Side-chain swaps in a minibinder against an NhaA family antiporter

The binder covered an exposed strand edge, a neighbouring helix and several loops on its target, a sequence from an NhaA family Na+:H+ antiporter of Pseudomonadota. The first strand of the 63-residue binder paired with that edge through backbone hydrogen bonds, while its helix lay against the target's helix. Every structure and binding effect described here was computed, not measured.

Target sequence: MSQVKLSNKLDRPVDNDYDHTLGPANVEITLVEYGSYACSYCRAANERIAEVRDQLGDRLRYVFRHYPLAGSDIALRAAELVEHAKDTKSFWDAHIALMTRSETLTEEDLVAVAHDLGVPLPDPVKAGEADERAKARVQADVKSA

Starting binder: MKIKFDEDNWEPGVIIHVEIDKKFKKSKKSKLALLLIEYMFEEVAREMGDEDKRDLALYINER

Each variant made one swap in the best design so far. The first, F24Y, changed a binder loop phenylalanine that rested against target E28. Computed binding went up, and the swap was kept. Tyrosine touched the same glutamate, so the contacts did not explain the gain, though a hydroxyl may suit these polar surroundings.

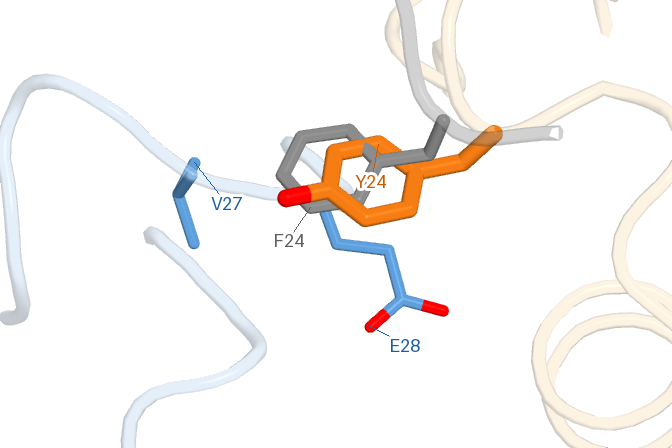
F24Y beside target V27 and E28, with the old side chain gray, the new one orange and target residues blue. Throughout, dashed lines are the polar contacts of just the one model drawn; the text follows the consensus of the predictions, so the two can differ.

V14I lengthened a valine in the binder's first strand that touched target C42. Computed binding held steady, and valine stayed. The isoleucine met target Y41 instead, apparently trading one contact for another.

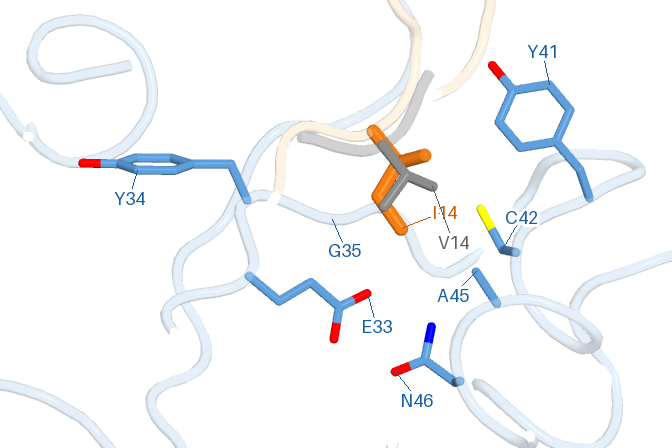
V14I among target residues including Y41, C42 and A45.

Y24Q replaced the new loop tyrosine, which lay against target E28. Computed binding went down sharply. Glutamine still reached E28, so the aromatic ring shared by phenylalanine and tyrosine probably mattered, perhaps as a broad packing surface or a support for the loop.

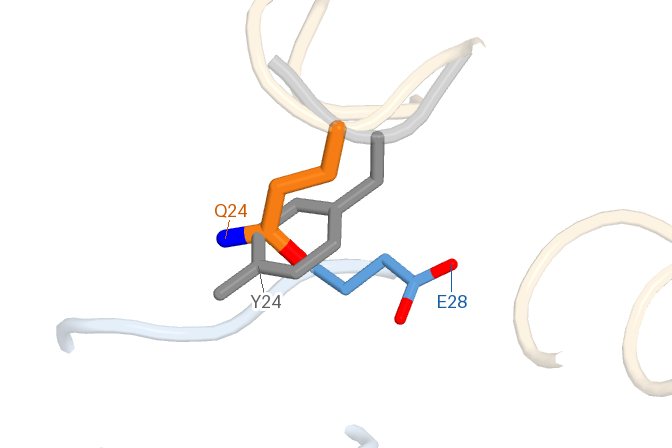
Y24Q next to target E28.

G13I gave a side chain to a binder loop glycine that only grazed target Y34, C42, Y67 and L69. Computed binding went up, and this became the best design so far. Isoleucine settled against target C39 and L69, probably burying nonpolar surface that glycine had left open.

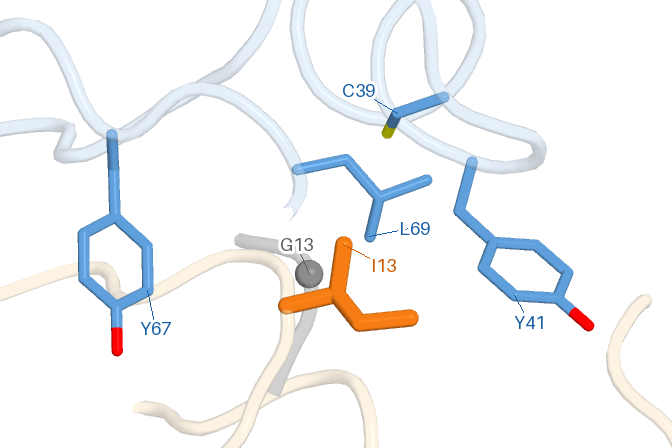
G13I with target C39, Y41, Y67 and L69.

In the binder's helix, K29T replaced a lysine that made a backbone hydrogen bond to target R59 and lay against it, bringing two positive charges together. Computed binding was essentially unchanged. Threonine kept only the hydrogen bond, so relief from repulsion may have been offset by lost packing.

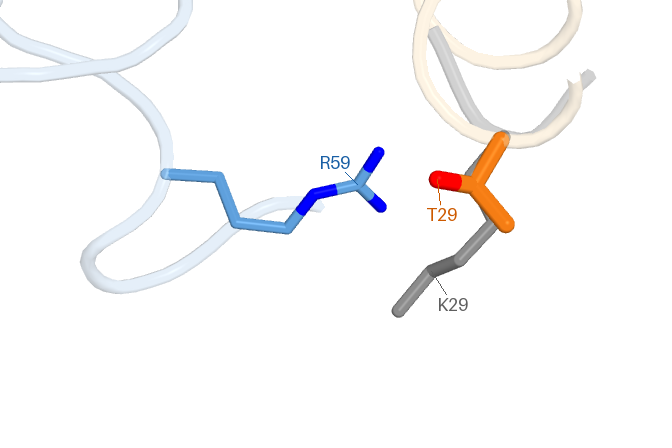
K29T beside target R59.

I16K changed a first-strand isoleucine in contact with target L31 and E33. Computed binding went down by a large margin. Lysine kept both contacts, reached target I49 and formed a salt bridge with E33, but binder V18 lost target L31 and binder I37 lost target V52. The ion pair probably could not repay the cost of burying a charge among hydrophobic residues.

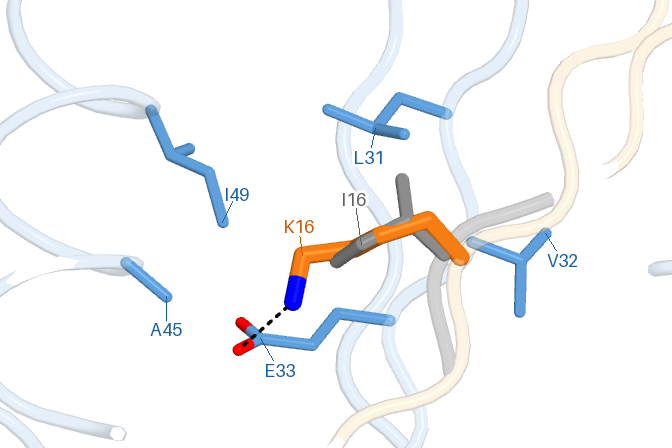
I16K among target residues including L31, E33 and I49.

Further along that strand, E19Y replaced a glutamate that touched target L10 and paired its backbone with target T30. With this swap, computed binding went down. Tyrosine preserved the pairing but leaned on T30 instead of L10, suggesting that the ring fitted this site less well.

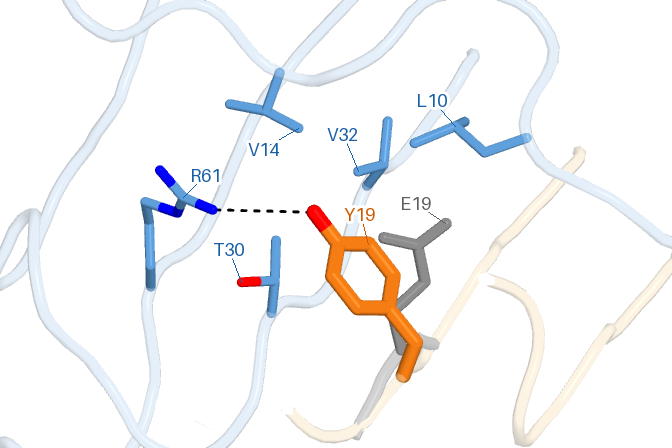
E19Y near target residues including L10, T30 and V32.

V14I was then tried with I13 beside it, the binder's valine again touching target C42. Computed binding went up, and the swap was carried forward. Isoleucine now reached target C39, Y41, C42 and A45. Its new neighbour may have positioned it to use the extra carbon, which would explain why the same swap had been neutral earlier.

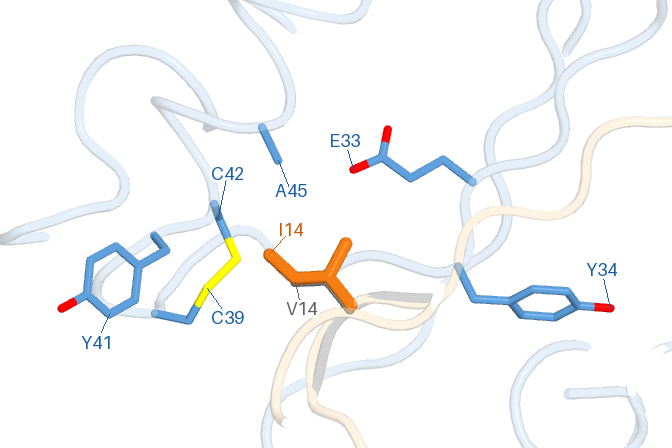
V14I with target residues including C39, Y41, C42 and A45.

L56H altered a leucine in the binder's second strand that had no lasting contact with the target. Computed binding stayed level, so leucine remained. Histidine lay against target Y41 and hydrogen bonded to it, but binder I13 and I14 both lost target C39, possibly cancelling the benefit.

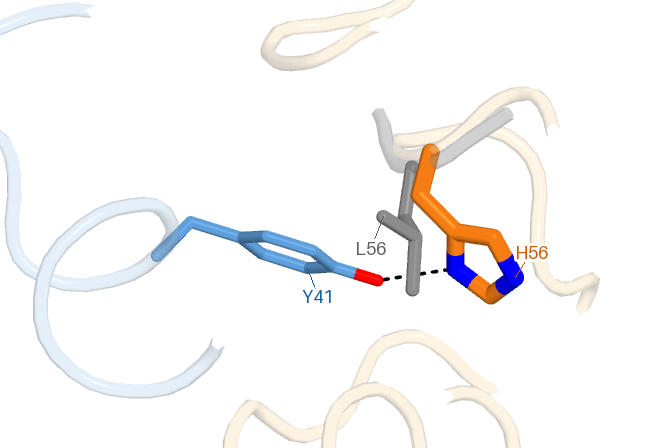
L56H next to target Y41.

H17Y replaced a first-strand histidine that touched target K9, L10 and Y34 and paired its backbone with target V32. Computed binding hardly moved, and the swap was dropped. Tyrosine retained those contacts and added a hydrogen bond to target K5, while binder I15 lost its packing against Y34. A bond to a flexible lysine may be worth little in competition with water.

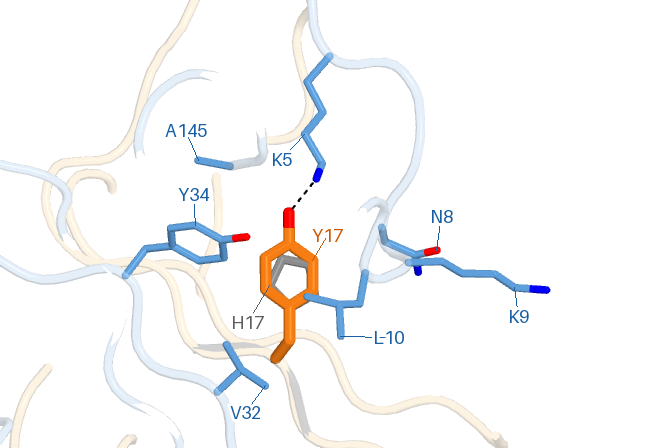
H17Y among target residues including K5, K9, L10 and Y34.

K29T was repeated on the design containing I14, where the binder's lysine still lay against target R59. Again computed binding showed no real change. Only the backbone hydrogen bond remained, suggesting that the lysine side chain contributed little on balance.

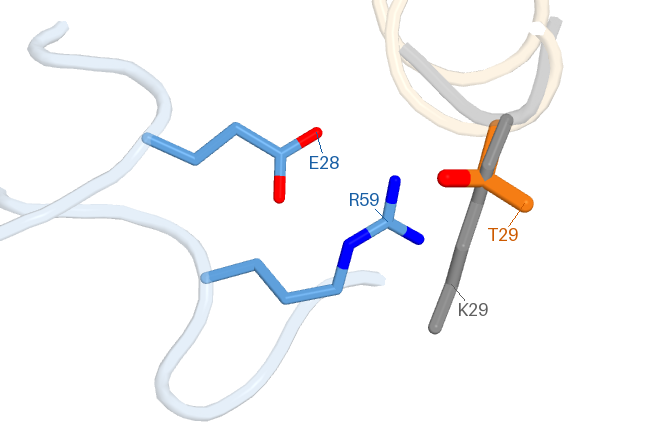
K29T with target E28 and R59.

Y59E exchanged a second-strand tyrosine that rested on target N8. Computed binding went down. Glutamate still touched N8, but binder H17 lost target Y34 and binder N61 lost target K9. The ring may have helped hold these neighbouring side chains in place.

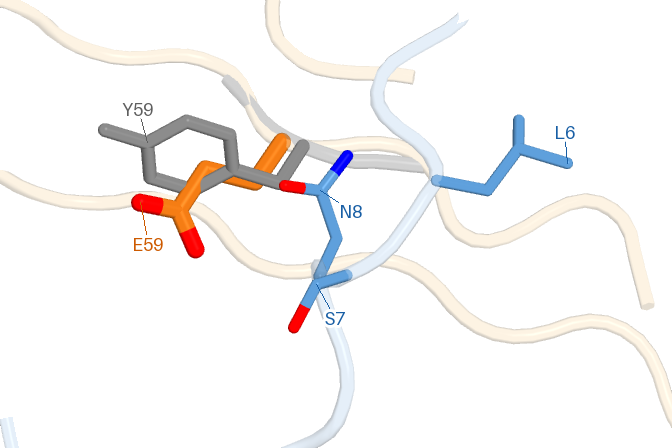
Y59E beside target L6, S7 and N8.

E11L changed a binder loop glutamate that by now only brushed target Y67. Computed binding remained about the same. Leucine made just a glancing contact with target L6, probably too little to bury useful nonpolar surface.

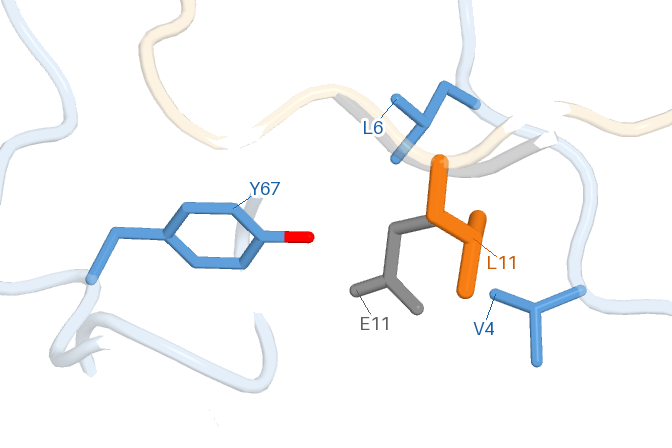
E11L near target V4, L6 and Y67.

K29S shortened the binder's helix lysine next to target R59. This left computed binding where it was, and lysine stayed. Serine kept the backbone hydrogen bond and added another to R59, but gave up the packing. Lysine, threonine and serine all fared alike, so the side chain here appeared to matter little.

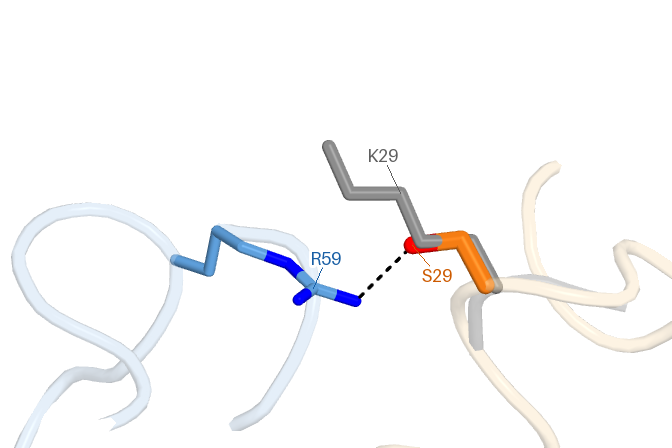
K29S next to target R59.

E19F returned to the binder's strand glutamate that touched target L10 and paired with target T30. Computed binding went down in this variant. Phenylalanine kept both contacts and added target V32, yet binder I15, I16 and H17 lost packing against target Y34, E33 and K9, respectively. Together with the tyrosine result, this suggested that a bulky ring here unsettled the fit, or that the lost negative charge had been useful.

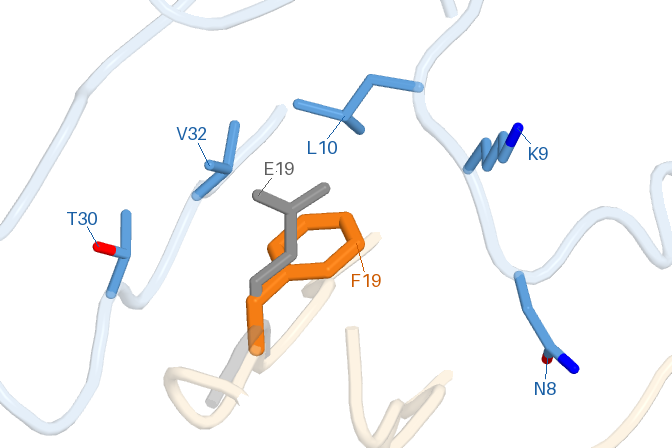
E19F among target residues including L10, T30 and V32.

V44Y enlarged a valine in the binder's helix that sat against target A45 and R48. Computed binding went down. Tyrosine also reached target A44, but contacts shifted elsewhere: some formed, while binder I14 lost target C39 and binder L36 lost target L56. The ring may have been too large for the space between the helices.

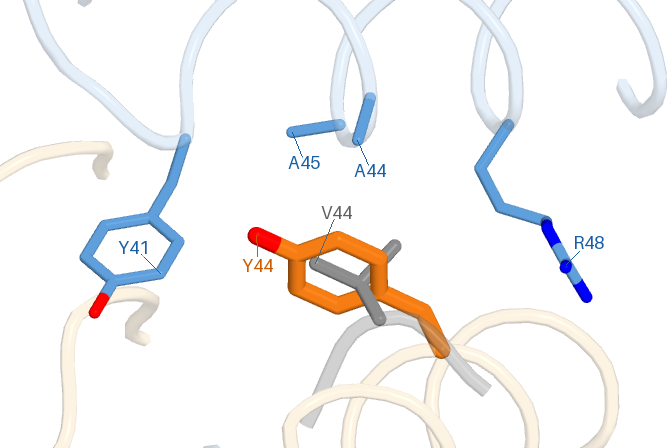
V44Y with target Y41, A44, A45 and R48.

F41P replaced a phenylalanine in the same helix that touched target I49. Here computed binding went down. Proline made no persistent target contact. It removed a large hydrophobic surface and, lacking a backbone NH, probably also disturbed the helix.

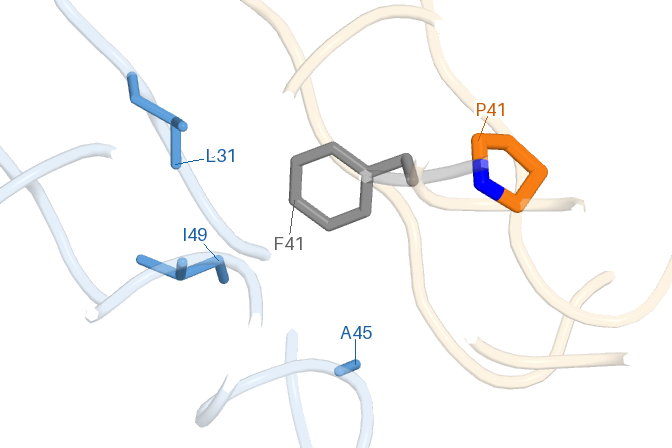
F41P near target L31, A45 and I49.

The best design overall was G13I/V14I/F24Y. Its computed binding went up greatly relative to the start, and its interface was predicted with confidence.

Final binder: MKIKFDEDNWEPIIIIHVEIDKKYKKSKKSKLALLLIEYMFEEVAREMGDEDKRDLALYINER

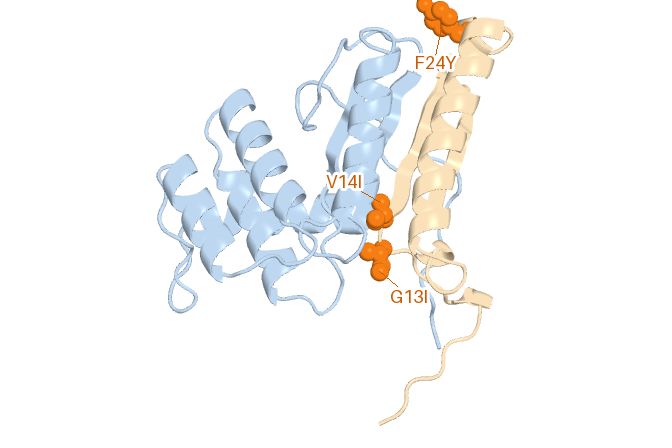
The final complex, with the target pale blue, the binder pale orange and the G13I/V14I/F24Y side chains as orange spheres.

Against this target, the predictions favored a binder strand whose positions 15, 17, 19 and 21 paired with the backbone of target Y34, V32, T30 and E28. Alongside it, a helix presented nonpolar side chains at binder positions 33, 36, 37, 40, 41 and 44 to the target's helix. They also favored isoleucines together at binder positions 13 and 14 to cover the patch around target C39, C42 and L69, a hydrophobic residue at binder position 16, and aromatic rings at binder positions 24 and 59, with tyrosine preferred at 24.

In the binder, the predictions disfavored lysine at 16 despite its salt bridge, aromatic rings in place of glutamate at 19, tyrosine in place of the compact valine at 44, and proline in place of phenylalanine at 41. The swaps tried at binder positions 11, 17, 29 and 56 left computed binding about the same, even when they added a hydrogen bond.